Interviewer: An exposed phenylalanine sits amid the helices of our target, a bacterial four helix bundle protein. The target reads: MAKFRFQDLEIWQKSIVIGDRLLDIADRLEADKKIRFAEQLRGAALSISNNIAEGSGSDSDREFAQFLNVAKRFCFEDVNMLLGFERRCLITRRWKRRIV

The starting minibinder, 86 residues long, reads: MSKKKKKKFNDDDKELDEDPEEVRDFKDLMASLFKLVVKIRAEKGGENDDSGEKALKFMKKLESSEDDDEEFEKAVLKFLKALADN

In silico complex, binder last:
């Protein structure tokens, strides 16, 4: 596939690497039979880079900024999901049995 | 060689047997997401301003608190509030 302009953006490159790590977590969730959580995480993870890429095709800086704001919101959504998954693990396995 | 990887978990928690490497990787991923948010804000229309540099400082503190799950979680929530207000 030809190289697109957005592939030169540092934020896109970072979003792809982060996305791959999020997808690895989703694969683990699926293997642990948490299918719906895996699906939600995959959607939010892919939406970061998708919005950066789609926004980079915008004809105006204002439109690009709107896509970047959406990508930022998906970053927060991913953070929120990761915190939720961590709390469930900590509450069930670590915090109740491990007193620090 | 450290014995800090002591398994105090009994039965149920050992089913999943969370690897300390996975916990550290999880926290590192969180920090990476915050760094991405900072860079997205800079690209969106930004100048380098104090909010971007301030967020990087908080992310550095976040990484240094990875040894304490409660401190880590508090730091993440604090960073989320600070970034959302901007």
């Amino acid at each position: 596939m030809a190289k697109f302009r957005f592939q030169d953006l540092e934020i896109w490159q970072k979003s792809i690497v982060i996305g791959d790590r999020l997808l690895d977590i989703a694969d683990r969730l699926e293997a642990d039979k948490k299918i719906r959580f895996a699906e939600q995480l995959r959607g939010a993870a892919l939406s970061i880079s998708n919005n950066i890429a789609e926004g980079s095709g915008s004809d105006s800086d204002r439109e690009f900024a709107q896509f970047l704001n959406v990508a930022k919101r998906f970053c927060f959504e991913d953070v929120n999901m990761l915190l939720g998954f961590e709390r469930r693990c900590l509450i069930t396995r670590r915090w109740k049995r491990r007193i620090v | 060689m450290s014995k800090k990887k002591k398994k105090k978990f009994n039965d149920d928690d050992k089913e999943l047997d969370e690897d300390p490497e996975e916990v550290r990787d999880f926290k590192d991923l969180m920090a990476s997401l915050f760094k991405l948010v900072v860079k997205i804000r800079a690209e969106k229309g930004g100048e380098n301003d104090d909010s971007g540099e301030k967020a990087l400082k908080f992310m550095k503190k976040l990484e240094s608190s990875e040894d304490d799950d409660e401190e880590f979680e508090k730091a993440v929530l604090k960073f989320l509030k600070a970034l959302a207000d901007n």

Designer: The structures here are modeled, so every effect on binding is a prediction, not a measurement.

Interviewer: What happens with Phe9Gln in the binder's loop and Asp69Trp in its helix 3?

Designer: Neither original residue steadily touches the target. The variant ranks far worse than the start and has no reliable pose, which the contacts don't explain.

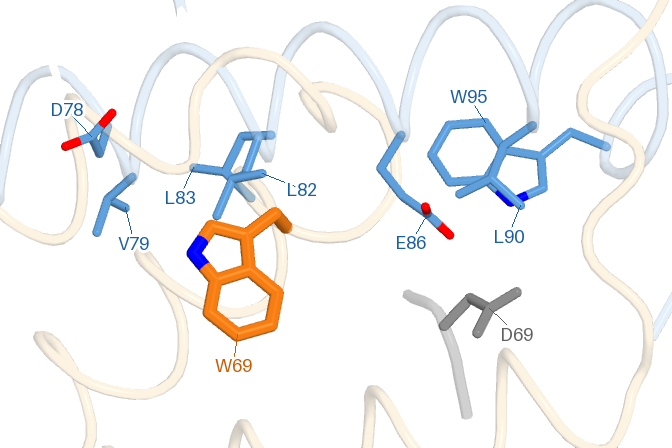
Asp69Trp overlaid on the earlier pose near target Leu83 and Glu86, with the old side chain gray, the new orange and target residues blue. The close-ups each come from a single predicted structure, whose polar contacts are dashed; only those that persist from model to model count as bonds in the text.

Interviewer: And Met30Lys with Leu33Val, in helix 1?

Designer: Met30 touches target Val79, Leu82 and Leu83; Leu33 touches target Ile18, Cys75, Asp78 and Val79. The pair scores far below the start. No dependable pose emerges, perhaps because this greasy patch tolerates added charge and reduced packing poorly.

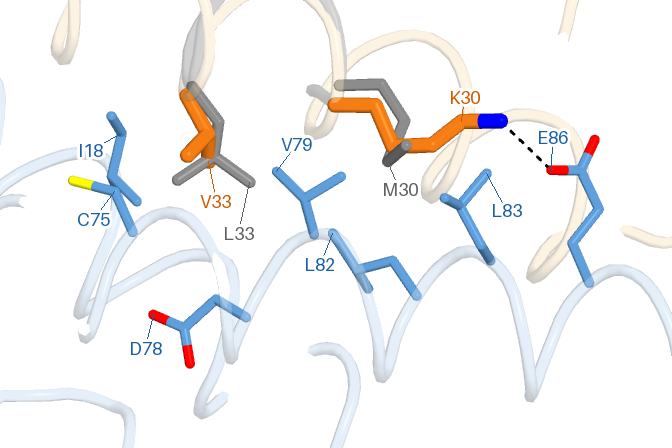
Met30Lys and Leu33Val by target Ile18, Val79 and Leu82.

Interviewer: Further along, Lys39Asp with Glu43Val?

Designer: Lys39 pairs with target Glu10 and lies against target Lys14, while Glu43 meets target Ile11, Phe64 and Leu68. Predicted affinity is higher, making this the incumbent. Asp39 forms a salt bridge with target Lys14, and Val43 meets the same hydrophobic neighbors without a charge. Either could help.

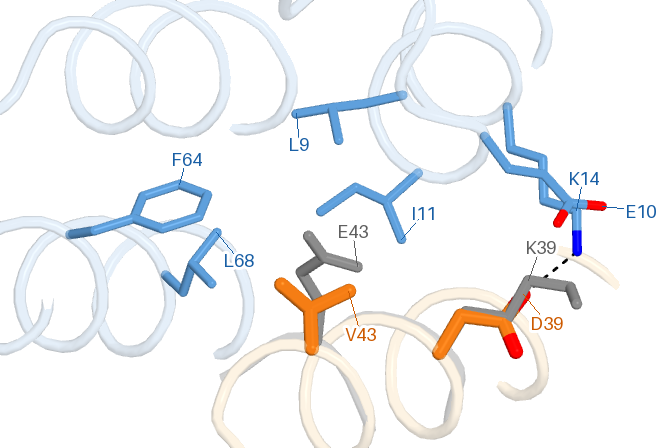
Lys39Asp and Glu43Val by target Ile11, Lys14 and Leu68.

Interviewer: What about neighboring Lys44Gln?

Designer: Lys44 contacts target Ala65, Leu68 and Asn69, close to positive Lys72. The replacement is predicted to be beneficial and is kept. Gln44 hydrogen-bonds to Asn69, Lys72 and the Ala65 backbone, apparently turning repulsion into attraction.

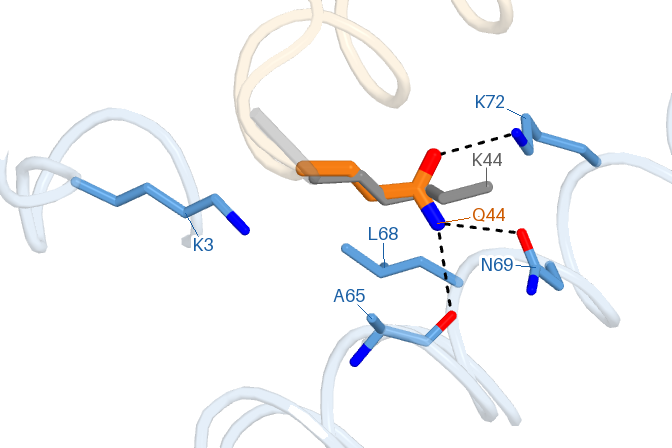
Lys44Gln by target Ala65, Asn69 and Lys72.

Interviewer: And Lys8Tyr, in the loop?

Designer: Lys8 has no lasting contact. The change is predicted to be neutral and isn't kept. Tyr8 reaches target Cys89, but extra loop contacts seem to add little.

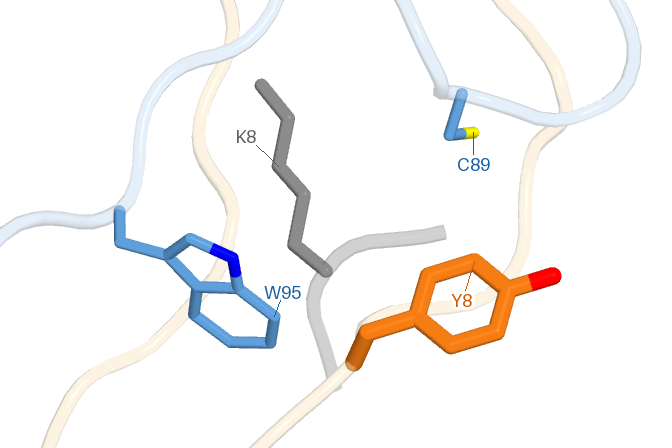
Lys8Tyr near target Cys89 and Trp95, with the old binder overlaid on the new pose.

Interviewer: How about Glu15Met with Met30Arg?

Designer: Loop residue Glu15 shares a backbone hydrogen bond with target Lys96, and Met30 covers the greasy patch. The variant ranks worse than the incumbent. Met15 rests against Lys96, while Arg30 pairs with target Glu86 but leaves Val79. The salt bridge may not repay lost packing and backbone bonds.

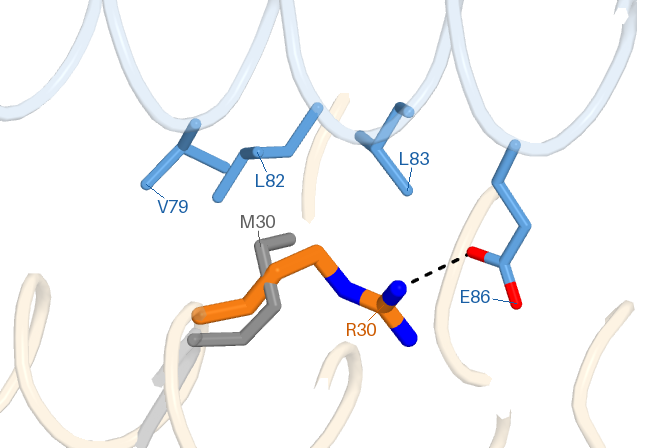
Met30Arg by target Val79, Leu82, Leu83 and Glu86.

Interviewer: Lys4Met with Val38Ala?

Designer: Neither the loop lysine nor the helix 1 valine steadily engages the target. The variant scores level with the incumbent, which stays. Neither replacement engages it either, probably explaining the tie.

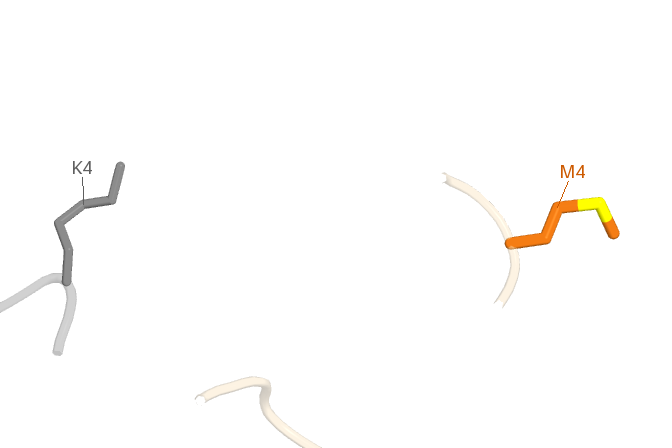
Lys4Met, with the old binder overlaid on the new pose and no target residue nearby.

Interviewer: What of Phe26Asn with Leu29Tyr, in helix 1?

Designer: Phe26 lies against target Leu82, Glu86, Ile91 and Thr92; Leu29 against target Arg21, Leu22 and Leu82. Predicted affinity is lower. The binder shifts, Asn26 hydrogen-bonds to Glu86, and Tyr29 meets target Arg21 and Ile25. Both abandon Leu82, a plausible cost.

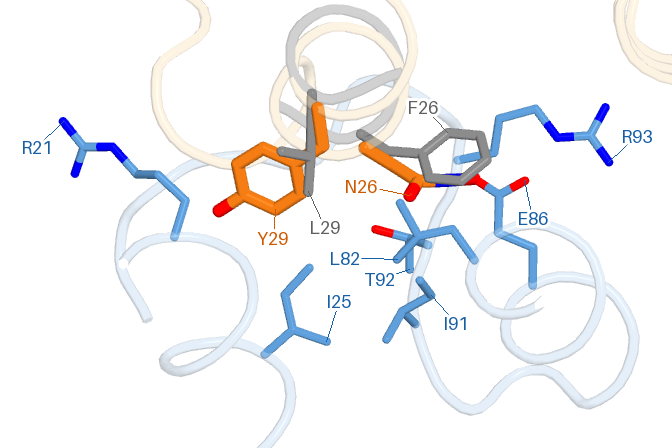
Phe26Asn and Leu29Tyr by target Arg21, Ile25, Leu82 and Glu86.

Interviewer: And Lys14Val with Leu29Phe?

Designer: The binder's Lys14, in the loop, only grazes target Lys96; Leu29 sits as before. This scores below the incumbent. Val14 makes no steady contact, and Phe29 adds target Ile18 and Ile25, but loop contacts disappear and binder Lys35 nears the target's Lys14. Those changes may outweigh the added packing.

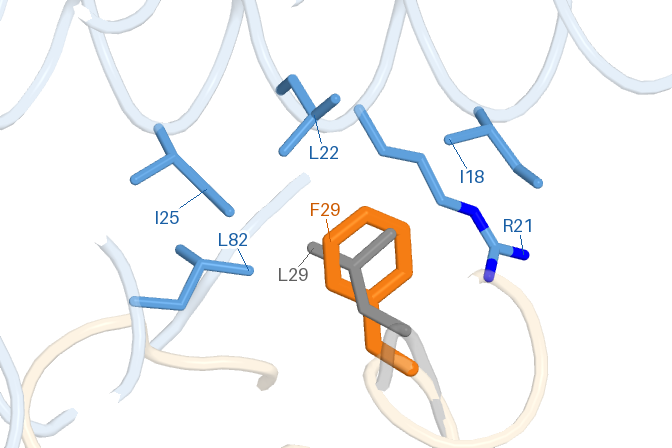
Leu29Phe by target Ile18, Leu22, Ile25 and Leu82.

Interviewer: Leu36Phe in helix 1, with Glu73Met in helix 3?

Designer: Leu36 touches target Ile11, Ser15, Ile18 and Cys75; Glu73 pairs with target Arg87 near negative Glu86. Predicted affinity is about unchanged, so the incumbent stays. Phe36 reaches target Ile48 and Ile52 but leaves Ile18, and Met73 trades both charge interactions for target Leu83. Gains and losses may cancel.

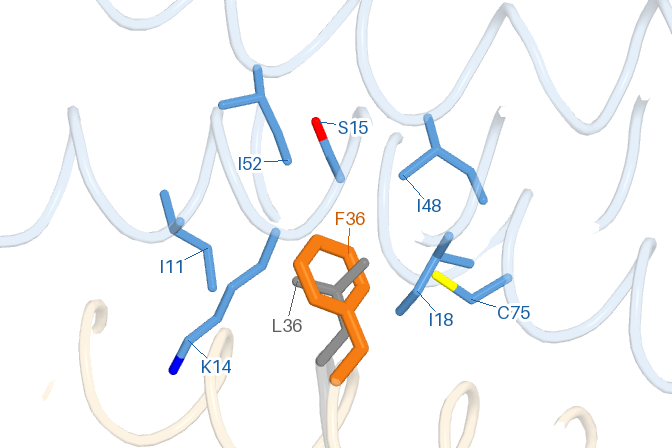
Leu36Phe by target Ile11, Ile48 and Ile52.

Interviewer: How does Asp17Leu with Ile40Tyr fare?

Designer: Loop residue Asp17 bonds backbone to backbone with target Arg94, while Ile40, in helix 1, nestles among target Ile11, Leu68 and Lys72. The pair is predicted to be strongly deleterious. The binder's placement becomes uncertain. Tyrosine may be too bulky there, though neither replacement is isolated.

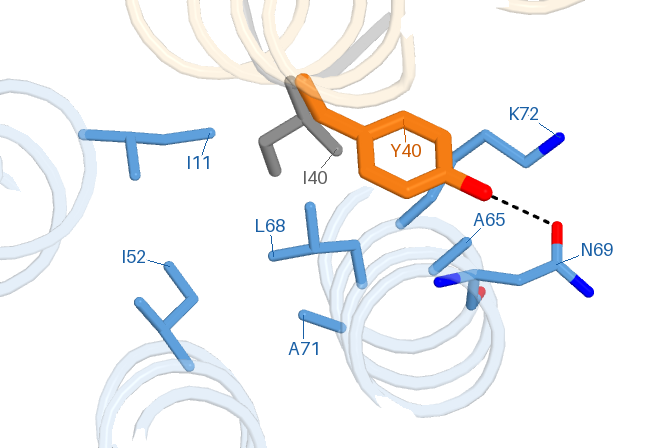
Ile40Tyr by target Ile11, Leu68 and Lys72.

Interviewer: Asp11Ala with Leu80Met?

Designer: Asp11, in the loop, has no steady partner; Leu80, in helix 3, touches the target's exposed Phe76 and Val79. The variant scores above the incumbent and replaces it. Ala11 remains unengaged and Met80 keeps the same partners. Flexible methionine may fit better, but the contacts don't settle it.

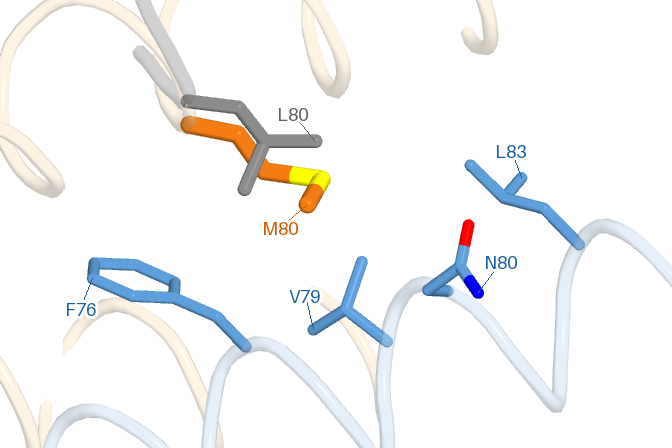
Leu80Met by target Phe76 and Val79.

Interviewer: What about Lys8Tyr with Phe34Leu?

Designer: Lys8 is still unengaged, and Phe34, in helix 1, only brushes target Phe76. This ranks better, and both replacements carry forward. Tyr8 has no steady contact, whereas Leu34 settles against target Phe76 and Val79, and a shifted pose brings binder Phe26 and Leu29 onto target Ile25. Lys8Tyr alone is neutral in an earlier background, so a snugger leucine is the likelier cause.

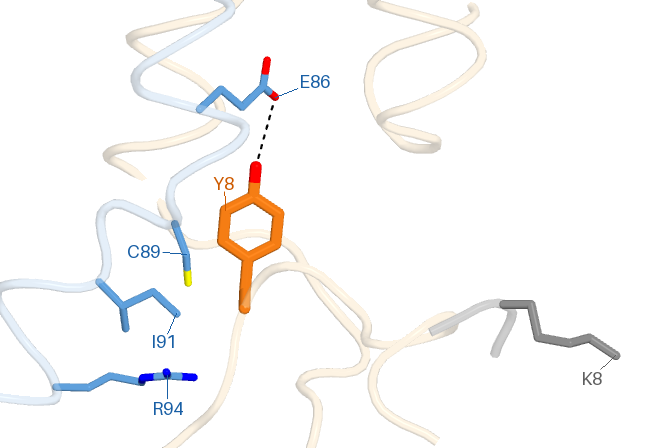
Lys8Tyr near target Cys89 and Ile91, with the old binder overlaid on the new pose.

Interviewer: And Asp19Glu, in the loop?

Designer: Asp19 lacks a steady partner. The variant ranks alongside the incumbent and isn't kept. Glu19 finds none either, so the extra length seems irrelevant.

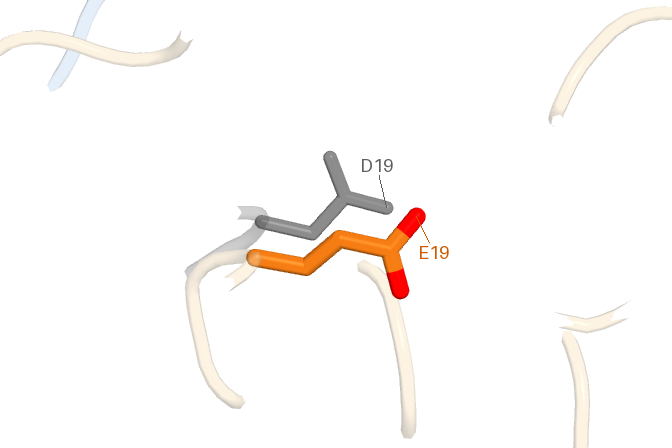
Asp19Glu, with no target residue nearby.

Interviewer: Lys27Gly, in helix 1?

Designer: Lys27 just skims target Glu86. Predicted affinity is far lower. Gly27 grazes target Arg93, and the binder shifts, taking its Phe26 and Leu29 off target Ile25. Glycine's flexibility may destabilize the helix that positions them.

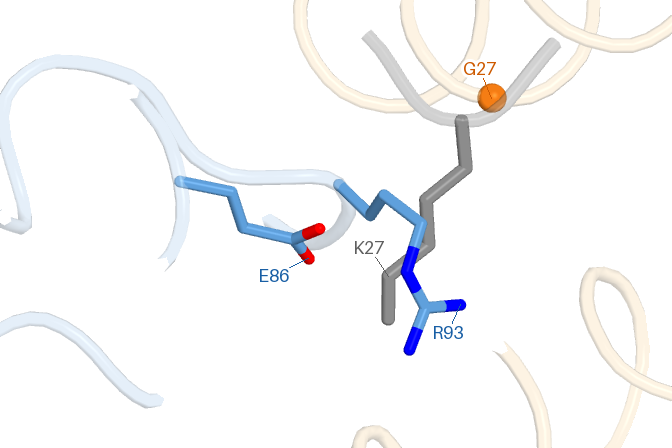
Lys27Gly by target Glu86 and Arg93.

Interviewer: What about Lys4Met with Met30Arg?

Designer: Lys4 is unengaged, and Met30 still covers target Val79, Leu82 and Leu83. The variant scores far below the incumbent. Met4 reaches target Ile99, and Arg30 keeps methionine's partners while pairing with target Glu86. Charge on a hydrophobic patch is the likely cost: every variant with a positive residue here ranks worse, though none isolates it.

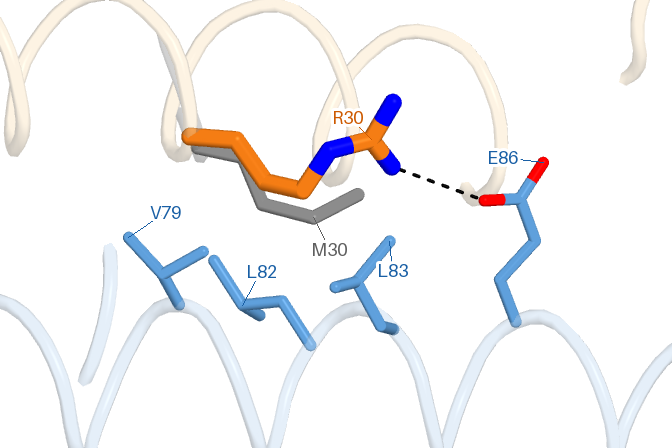
Met30Arg by target Val79, Leu82, Leu83 and Glu86.

Interviewer: And Asn10Lys, in the loop?

Designer: Asn10 lightly touches target Arg94. The replacement is predicted to be neutral and isn't kept. The pose shifts and Lys10 has no steady contact, suggesting that touch matters little.

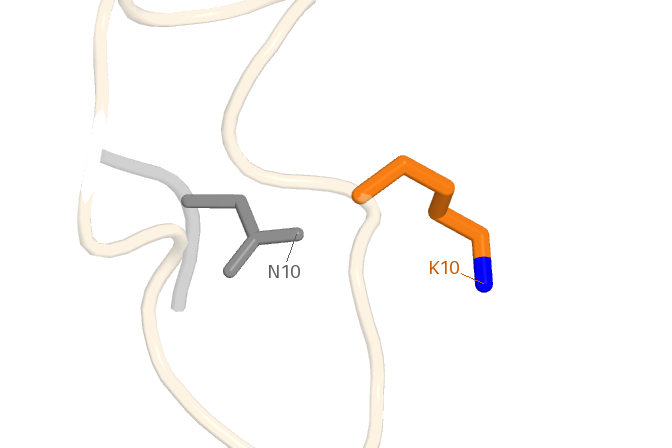
Asn10Lys, with the old binder overlaid on the new pose and no target residue nearby.

Interviewer: Which design ranks best overall?

Designer: The one carrying Lys8Tyr, Asp11Ala, Phe34Leu, Lys39Asp, Glu43Val, Lys44Gln and Leu80Met. It ranks far better than the start, with a confidently predicted interface, and reads: MSKKKKKYFNADDKELDEDPEEVRDFKDLMASLLKLVVDIRAVQGGENDDSGEKALKFMKKLESSEDDDEEFEKAVLKFMKALADN

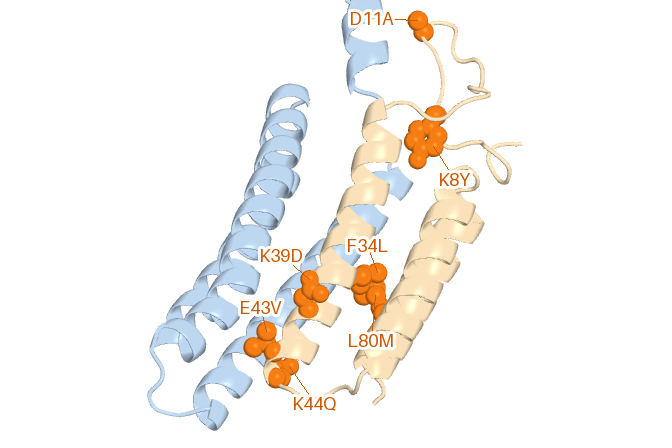
The final complex, with the target pale blue, the binder pale orange and changed side chains as orange spheres.

Interviewer: So what does this target want?

Designer: The predictions favor a hydrophobic stripe along binder helix 1: Phe26, Leu29, Met30, Leu33, Leu36, Val37 and Ile40. Binder Leu34 and Met80 add aliphatic side chains around target Phe76 and Val79. At the edge, they favor Asp39 facing target Lys14 together with Val43 against target Ile11, and uncharged Gln44 hydrogen-bonding to target Asn69 and Lys72.

They disfavor glycine at binder position 27 and, judging from paired replacements, positive charge at 30. Asparagine at 26, aromatics at 29, valine at 33 and tyrosine at 40 are also suspect, although each appears only alongside another change.